Interviewer: The starting design is a 64-residue minibinder against a GGDEF domain-containing protein from Lactobacillus delbrueckii.

The target sequence is: MDLSQKAIEQPECTDLFIGLVDIDYLKQINDNYGHRMGDLAIQRLSQCLEKGLEVDYRDRADFVEKFDPAKDNVLARLGGDEFVFACHCPSEAACLEKMQGLQAAFAKEEIALDGQRLSQLRFSCGVIPLPKQLT

The binder starts as: SHSHGNGYVKVLKLSEKSQEKVYKAGDDFVEAIAEAAEDPSLIEKVYEAAYNLRDAIVEAAKEQ

Structure prediction before any mutation:
Amino acid sequence: MDLSQKAIEQPECTDLFIGLVDIDYLKQINDNYGHRMGDLAIQRLSQCLEKGLEVDYRDRADFVEKFDPAKDNVLARLGGDEFVFACHCPSEAACLEKMQGLQAAFAKEEIALDGQRLSQLRFSCGVIPLPKQLT
Amino acid sequence: SHSHGNGYVKVLKLSEKSQEKVYKAGDDFVEAIAEAAEDPSLIEKVYEAAYNLRDAIVEAAKEQ
């Protein structure tokens, strides 16, 4: 399927948003609780984003069979502590509300390791509307 | 960009120059993923596009 041709034929209405997510205070988490706790915090963020963005594929074969770039969201993990995403939302406000809801859900996460508890997990996110085929 | 440690979500305002760079990188990222879905040997192109997009977003954020 030639996905680039389909994108070119769409009008300038944008329903795709890109963003960068960064976990807050990771150095402090590592310093105060150890790197295993920091790794767990990053894993929880990944799970929260995967669920919220609906990018839960079992394996590559499942992804290849099901992925539709016109409808499906994308999440890529970078450097262990950053994530880049592309998300389909009906508006900029809907995208902000979705990401703010994920941030609130992430804040409610609690991680327990070796008798220590970590809560109030936070991330920061910058979002940019991505117009289709603007050139 | 990783320096934004206050737990906020916002839309970044872009200069015209940053818009061009970010939009190009965003388009490349989406295209690279679509190509890798059909040809897994292209996975390195996806990560390259993701880092290019990350860099473009970070540079644009510094212009705020």

How does it sit?

Designer: Every structure and outcome here comes from computation, with nothing measured in an experiment. The binder's strand pairs with the target's, with Y8, K10 and L12 making backbone hydrogen bonds to target C125 and V127. The binder's two helices cover a largely hydrophobic surface: F29 lies against target V74, A76 and V84, and R54 forms a salt bridge with target E82. Each mutant is compared with the baseline, the best design up to that point.

Interviewer: Is L12->W/R54->F predicted to bind less well than the baseline?

Designer: Yes, less well. Binder L12, just past the strand, rests on target G126 and I128, while R54 in the second helix lies along target L20 and L78 and pairs with E82. The mutant has no reliable placement. Tryptophan may be too bulky and phenylalanine cannot form the salt bridge, but this pair doesn't separate those effects.

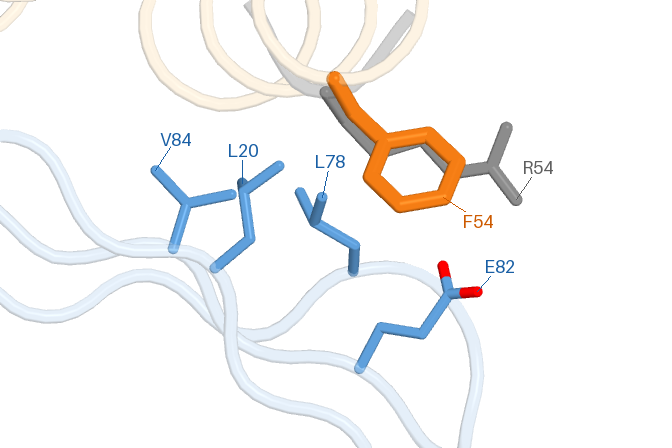
R54->F near target L20, L78, E82 and V84, with the old side chain gray, the new one orange and target residues blue. These views use one predicted model apiece and draw its polar contacts as dashes; a bond that most other predictions lack is treated as absent in the text.

Interviewer: Does N6->V make a weaker binder in the model?

Designer: Yes, a weaker one is predicted. N6, in the binder's opening loop, only grazes target D24, Y25, R122 and S124, yet with valine the docking becomes uncertain. A branched, nonpolar residue may suit these polar surroundings poorly, or restrict the bend of the loop.

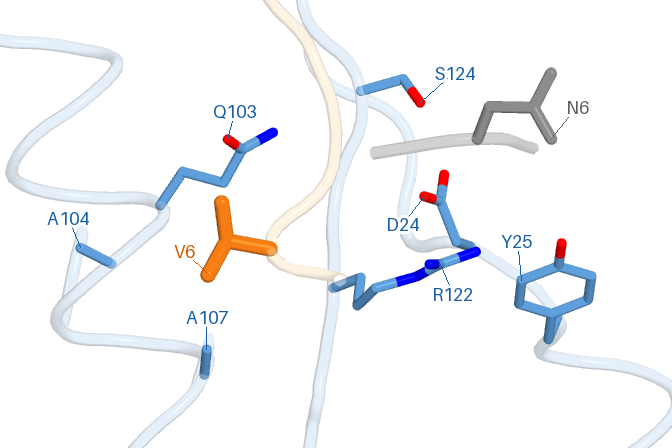
N6->V laid onto the earlier design's pose, near target D24, Y25, R122 and S124.

Interviewer: What's the verdict on V11->Y?

Designer: Unfavorable, with weaker binding predicted. V11 sits on the binder's strand against target helix residues E92 and L96. Tyrosine leaves the model unsure of the complex, perhaps because its ring needs more room than the strand pairing allows.

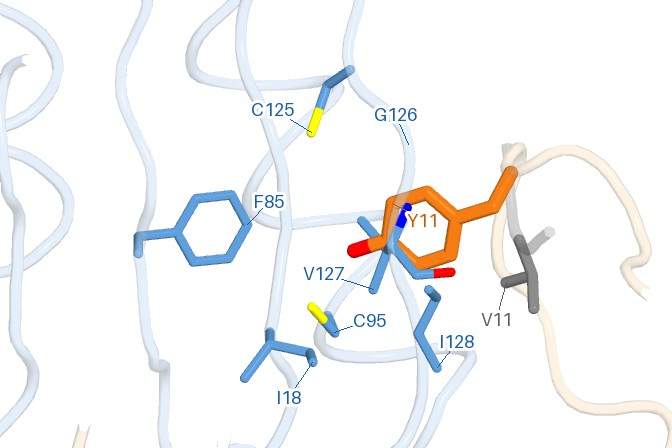
V11->Y laid onto the earlier design's pose, near target I18, F85, C95 and V127.

Interviewer: Does D27->Y improve on the baseline?

Designer: Yes, predicted binding improves. Aspartate, in the binder's first helix, hardly reaches target L130 and P131. Tyrosine packs against both and hydrogen-bonds to the P131 backbone, so a ring with a polar tip seems to suit this loop. Elsewhere, binder R54 adds packing against target E82, and binder G5 loses its hydrogen bond to target Y25. This mutant becomes the baseline.

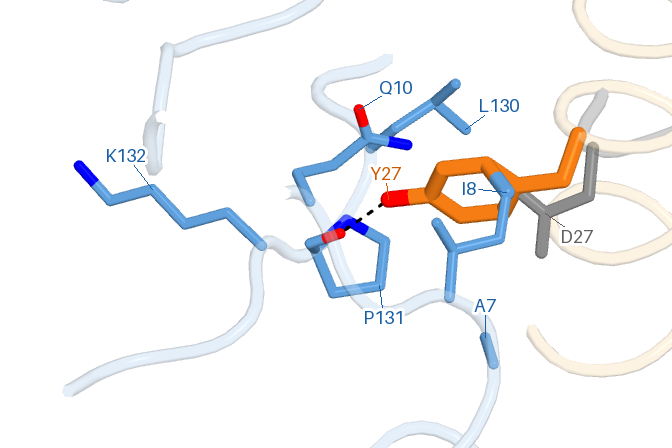
D27->Y beside target L130, P131 and K132.

Interviewer: Is E20->W expected to bind less well?

Designer: Yes, less well. Binder E20, in the first helix, has no lasting contact with the target, whereas tryptophan reaches target L134. That added contact doesn't explain the decline. Possibly glutamate is better suited to an exposed helix position.

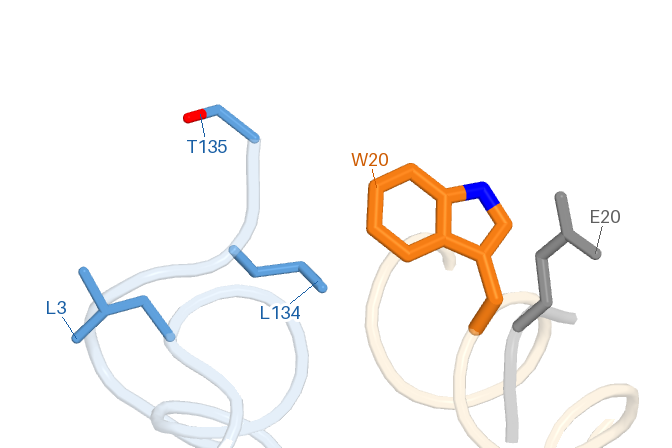
E20->W near target L3, L134 and T135.

Interviewer: Does V9->Y weaken the binder?

Designer: Yes, it is predicted to be far weaker. Valine on the binder's strand nestles against target M99, Q100 and C125, and with tyrosine no dependable pose emerges. I infer a snug site, where a ring could push the paired strands apart.

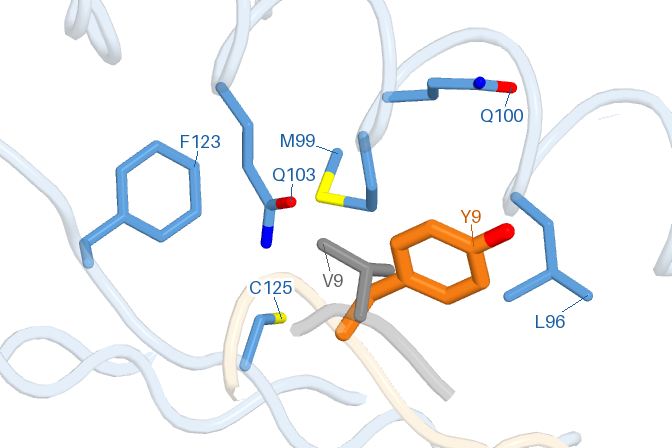
V9->Y among target L96, M99, Q100, Q103 and C125.

Interviewer: What's the verdict on V9->N/V30->L?

Designer: Unfavorable: predicted binding is weaker. Binder V9 normally fills that site by target M99, while V30 in the first helix only brushes target L16, P69 and A86. The mutant's position is unresolved. Asparagine is near valine's size but polar and less inclined to form strands, which might matter, though the leucine could also contribute.

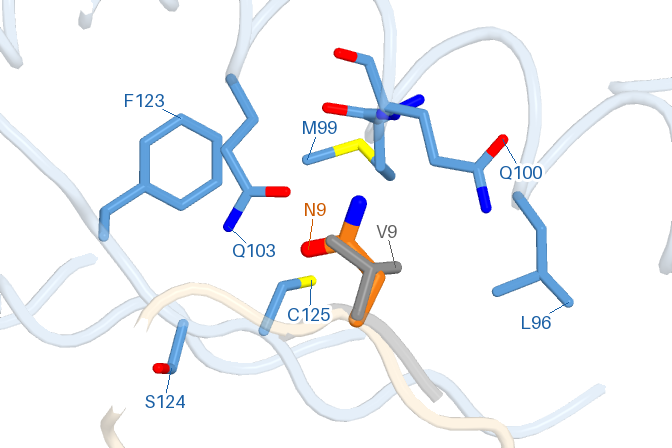
V9->N near target M99, Q100, Q103 and C125.

Interviewer: Does R54->F alone improve on the baseline?

Designer: No, predicted binding declines sharply, and the model cannot settle on an arrangement. The binder's arginine lays its long chain against target L20, L78 and E82, and its charged end pairs with E82. Phenylalanine offers the hydrophobic surface without the charge or flexibility, so the salt bridge probably matters.

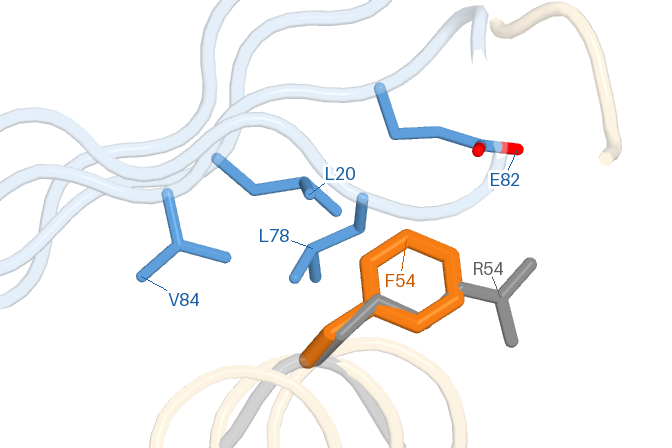
R54->F near target L20, L78, E82 and V84.

Interviewer: Is F29->H predicted to bind less well?

Designer: Yes, far less well. From the binder's first helix, F29 covers target V74, A76 and V84. With histidine, the placement becomes doubtful. Its smaller, polar ring is probably a poor match for a patch that offers no side-chain hydrogen bonds.

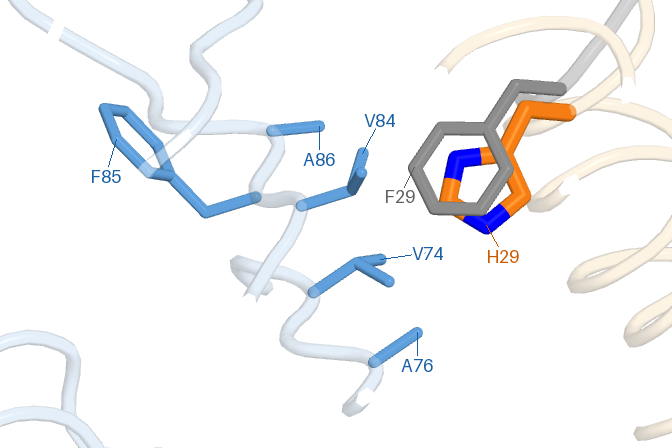
F29->H facing target V74, A76, V84, F85 and A86.

Interviewer: Does E20->Y make a weaker binder?

Designer: Yes, weaker in the prediction. Tyrosine touches target L134 and T135, where glutamate has no stable partner, and binder A37 and P40 gain contacts with target F63 and R60, respectively. Again the contacts don't account for the outcome. Both aromatics reach the end of the target chain to no benefit.

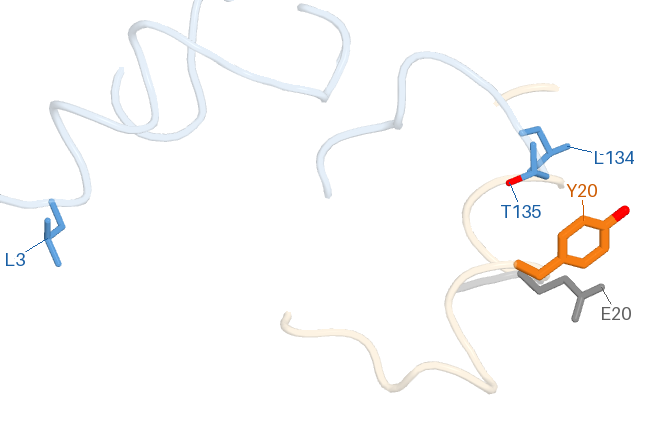
E20->Y near target L3, L134 and T135.

Interviewer: What's the verdict on V9->W?

Designer: Unfavorable, with much weaker binding predicted. The binder's valine fits against target M99, Q100 and C125, but tryptophan yields no trustworthy complex. Together with the tyrosine result, this suggests that the site has little room to spare.

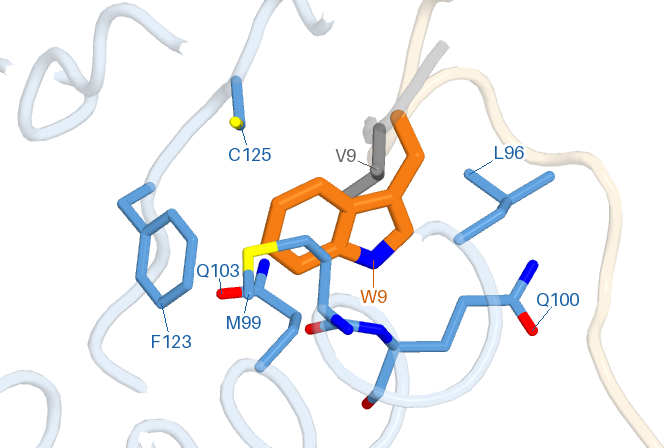
V9->W among target L96, M99, Q100, Q103 and C125.

Interviewer: Does G26->H improve on the baseline?

Designer: No, predicted binding is on a par. Glycine in the binder's first helix scarcely meets target I18 and L130. Histidine packs against L16 and I18, and the binder shifts. Its G7 loses backbone hydrogen bonds to target D24, Q103 and S124, while its Y8 picks up those to Q103 and S124, and its N6 settles against Q103. Gains and losses may cancel, and the baseline keeps glycine.

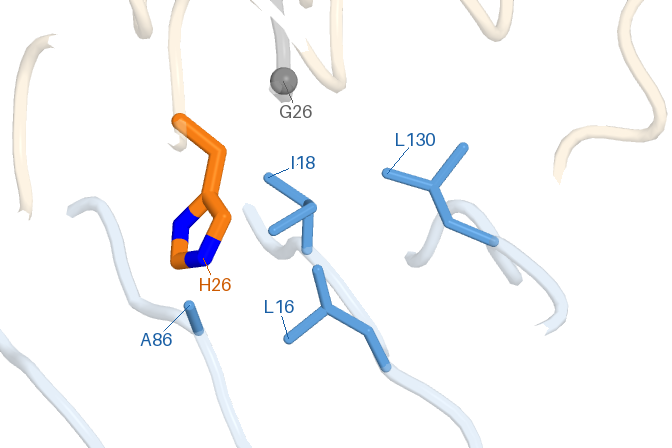
G26->H near target L16, I18, A86 and L130.

Interviewer: Is F29->M expected to bind less well?

Designer: Yes, far less well. The binder's ring contacts with target V74, A76 and V84 give way to an uncertain pose. Methionine is nonpolar, so hydrophobicity alone seems insufficient. Taken with histidine, it suggests that the patch needs a broad, rigid, nonpolar face.

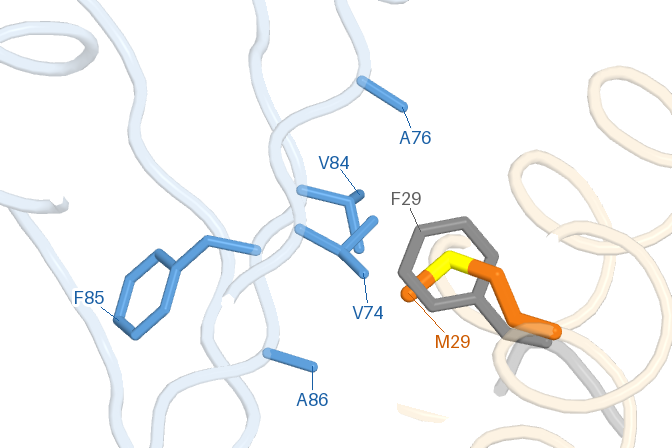
F29->M facing target V74, A76, V84, F85 and A86.

Interviewer: Does A37->S weaken the binder?

Designer: No, it is predicted to be far stronger. Near the end of the binder's first helix, alanine and serine both rest on target F67. The new contacts come from binder neighbors: V30 meets target P69, A34 meets F67 and E38 meets K66. A small polar side chain may help seat the helix against this target loop, though that is an inference. This mutant is the new baseline.

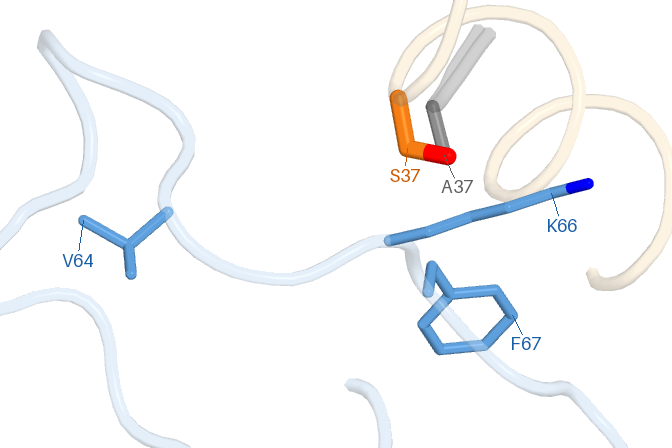
A37->S beside target V64, K66 and F67.

Interviewer: What's the verdict on Y8->F?

Designer: Unfavorable, with much weaker binding predicted. This binder strand residue keeps its backbone hydrogen bonding to target C125, while binder V30 loses touch with target P69. Only a hydroxyl is removed, and the contacts don't explain so large an effect.

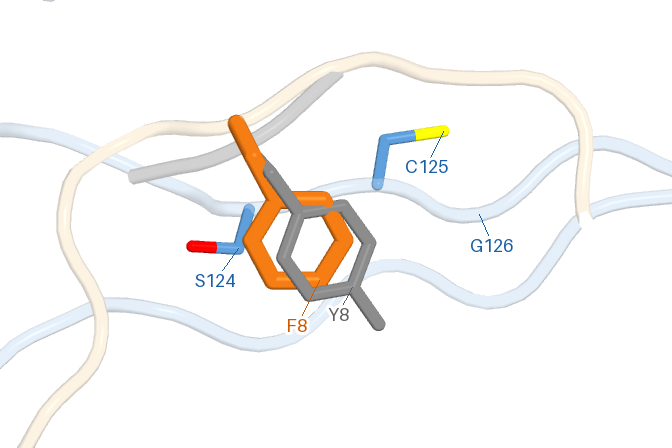
Y8->F beside target S124, C125 and G126.

Interviewer: Does K10->R/I33->V improve on the baseline?

Designer: Yes, predicted binding improves. Arginine keeps the binder strand's backbone bonds to target C125 and V127, and the smaller valine in the first helix still touches target F67 and V74. Binder S37 gains contact with target K66, I43 with F63, and Y23 trades L130 for I128. Binder G7 loses its bond to target S124, and I57 its contact with G19. The interface may be settling a little differently, but neither mutation can be credited alone. Both are carried forward.

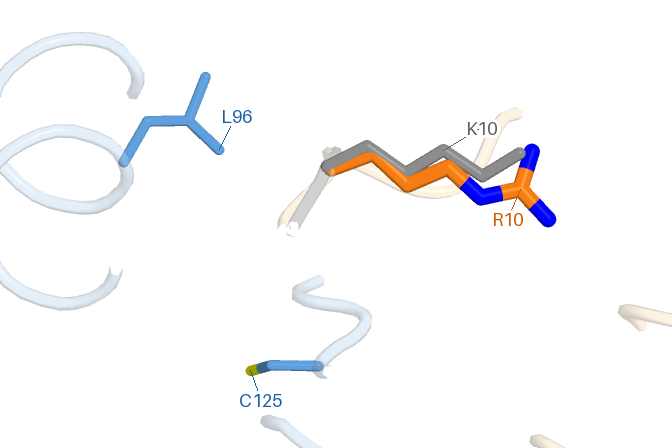
K10->R near target L96 and C125.

Interviewer: Which design comes out best overall?

Designer: The one carrying K10->R/D27->Y/I33->V/A37->S. It is predicted to bind far better than the start, with a confidently modelled interface in which binder S37 also hydrogen-bonds to the backbone of target F67.

Its sequence is: SHSHGNGYVRVLKLSEKSQEKVYKAGYDFVEAVAEASEDPSLIEKVYEAAYNLRDAIVEAAKEQ

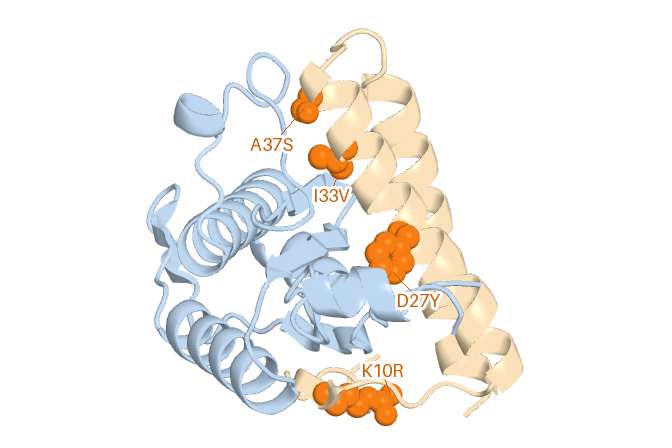
The whole final complex, with the target pale blue, the binder pale orange and side chains that differ from the start as orange spheres.

Interviewer: So what does this target want from a binder?

Designer: The predictions favor a strand paired with target C125 and V127, with compact valines at binder positions 9 and 11 facing the target's helix. On the binder's helices, they favor phenylalanine at 29 over the V74, A76 and V84 patch, and arginine at 54 to pair with target E82. Toward the edges, they favor tyrosine at binder 27 against target L130 and P131, and serine at 37 by target K66 and F67. Arginine at 10 and valine at 33 are supported only as a pair.

They argue against large rings at binder positions 9, 11 and 20, histidine or methionine at 29, and phenylalanine at 54. They also favor keeping the binder's N6 and Y8, even though the contacts reveal little about why those side chains matter.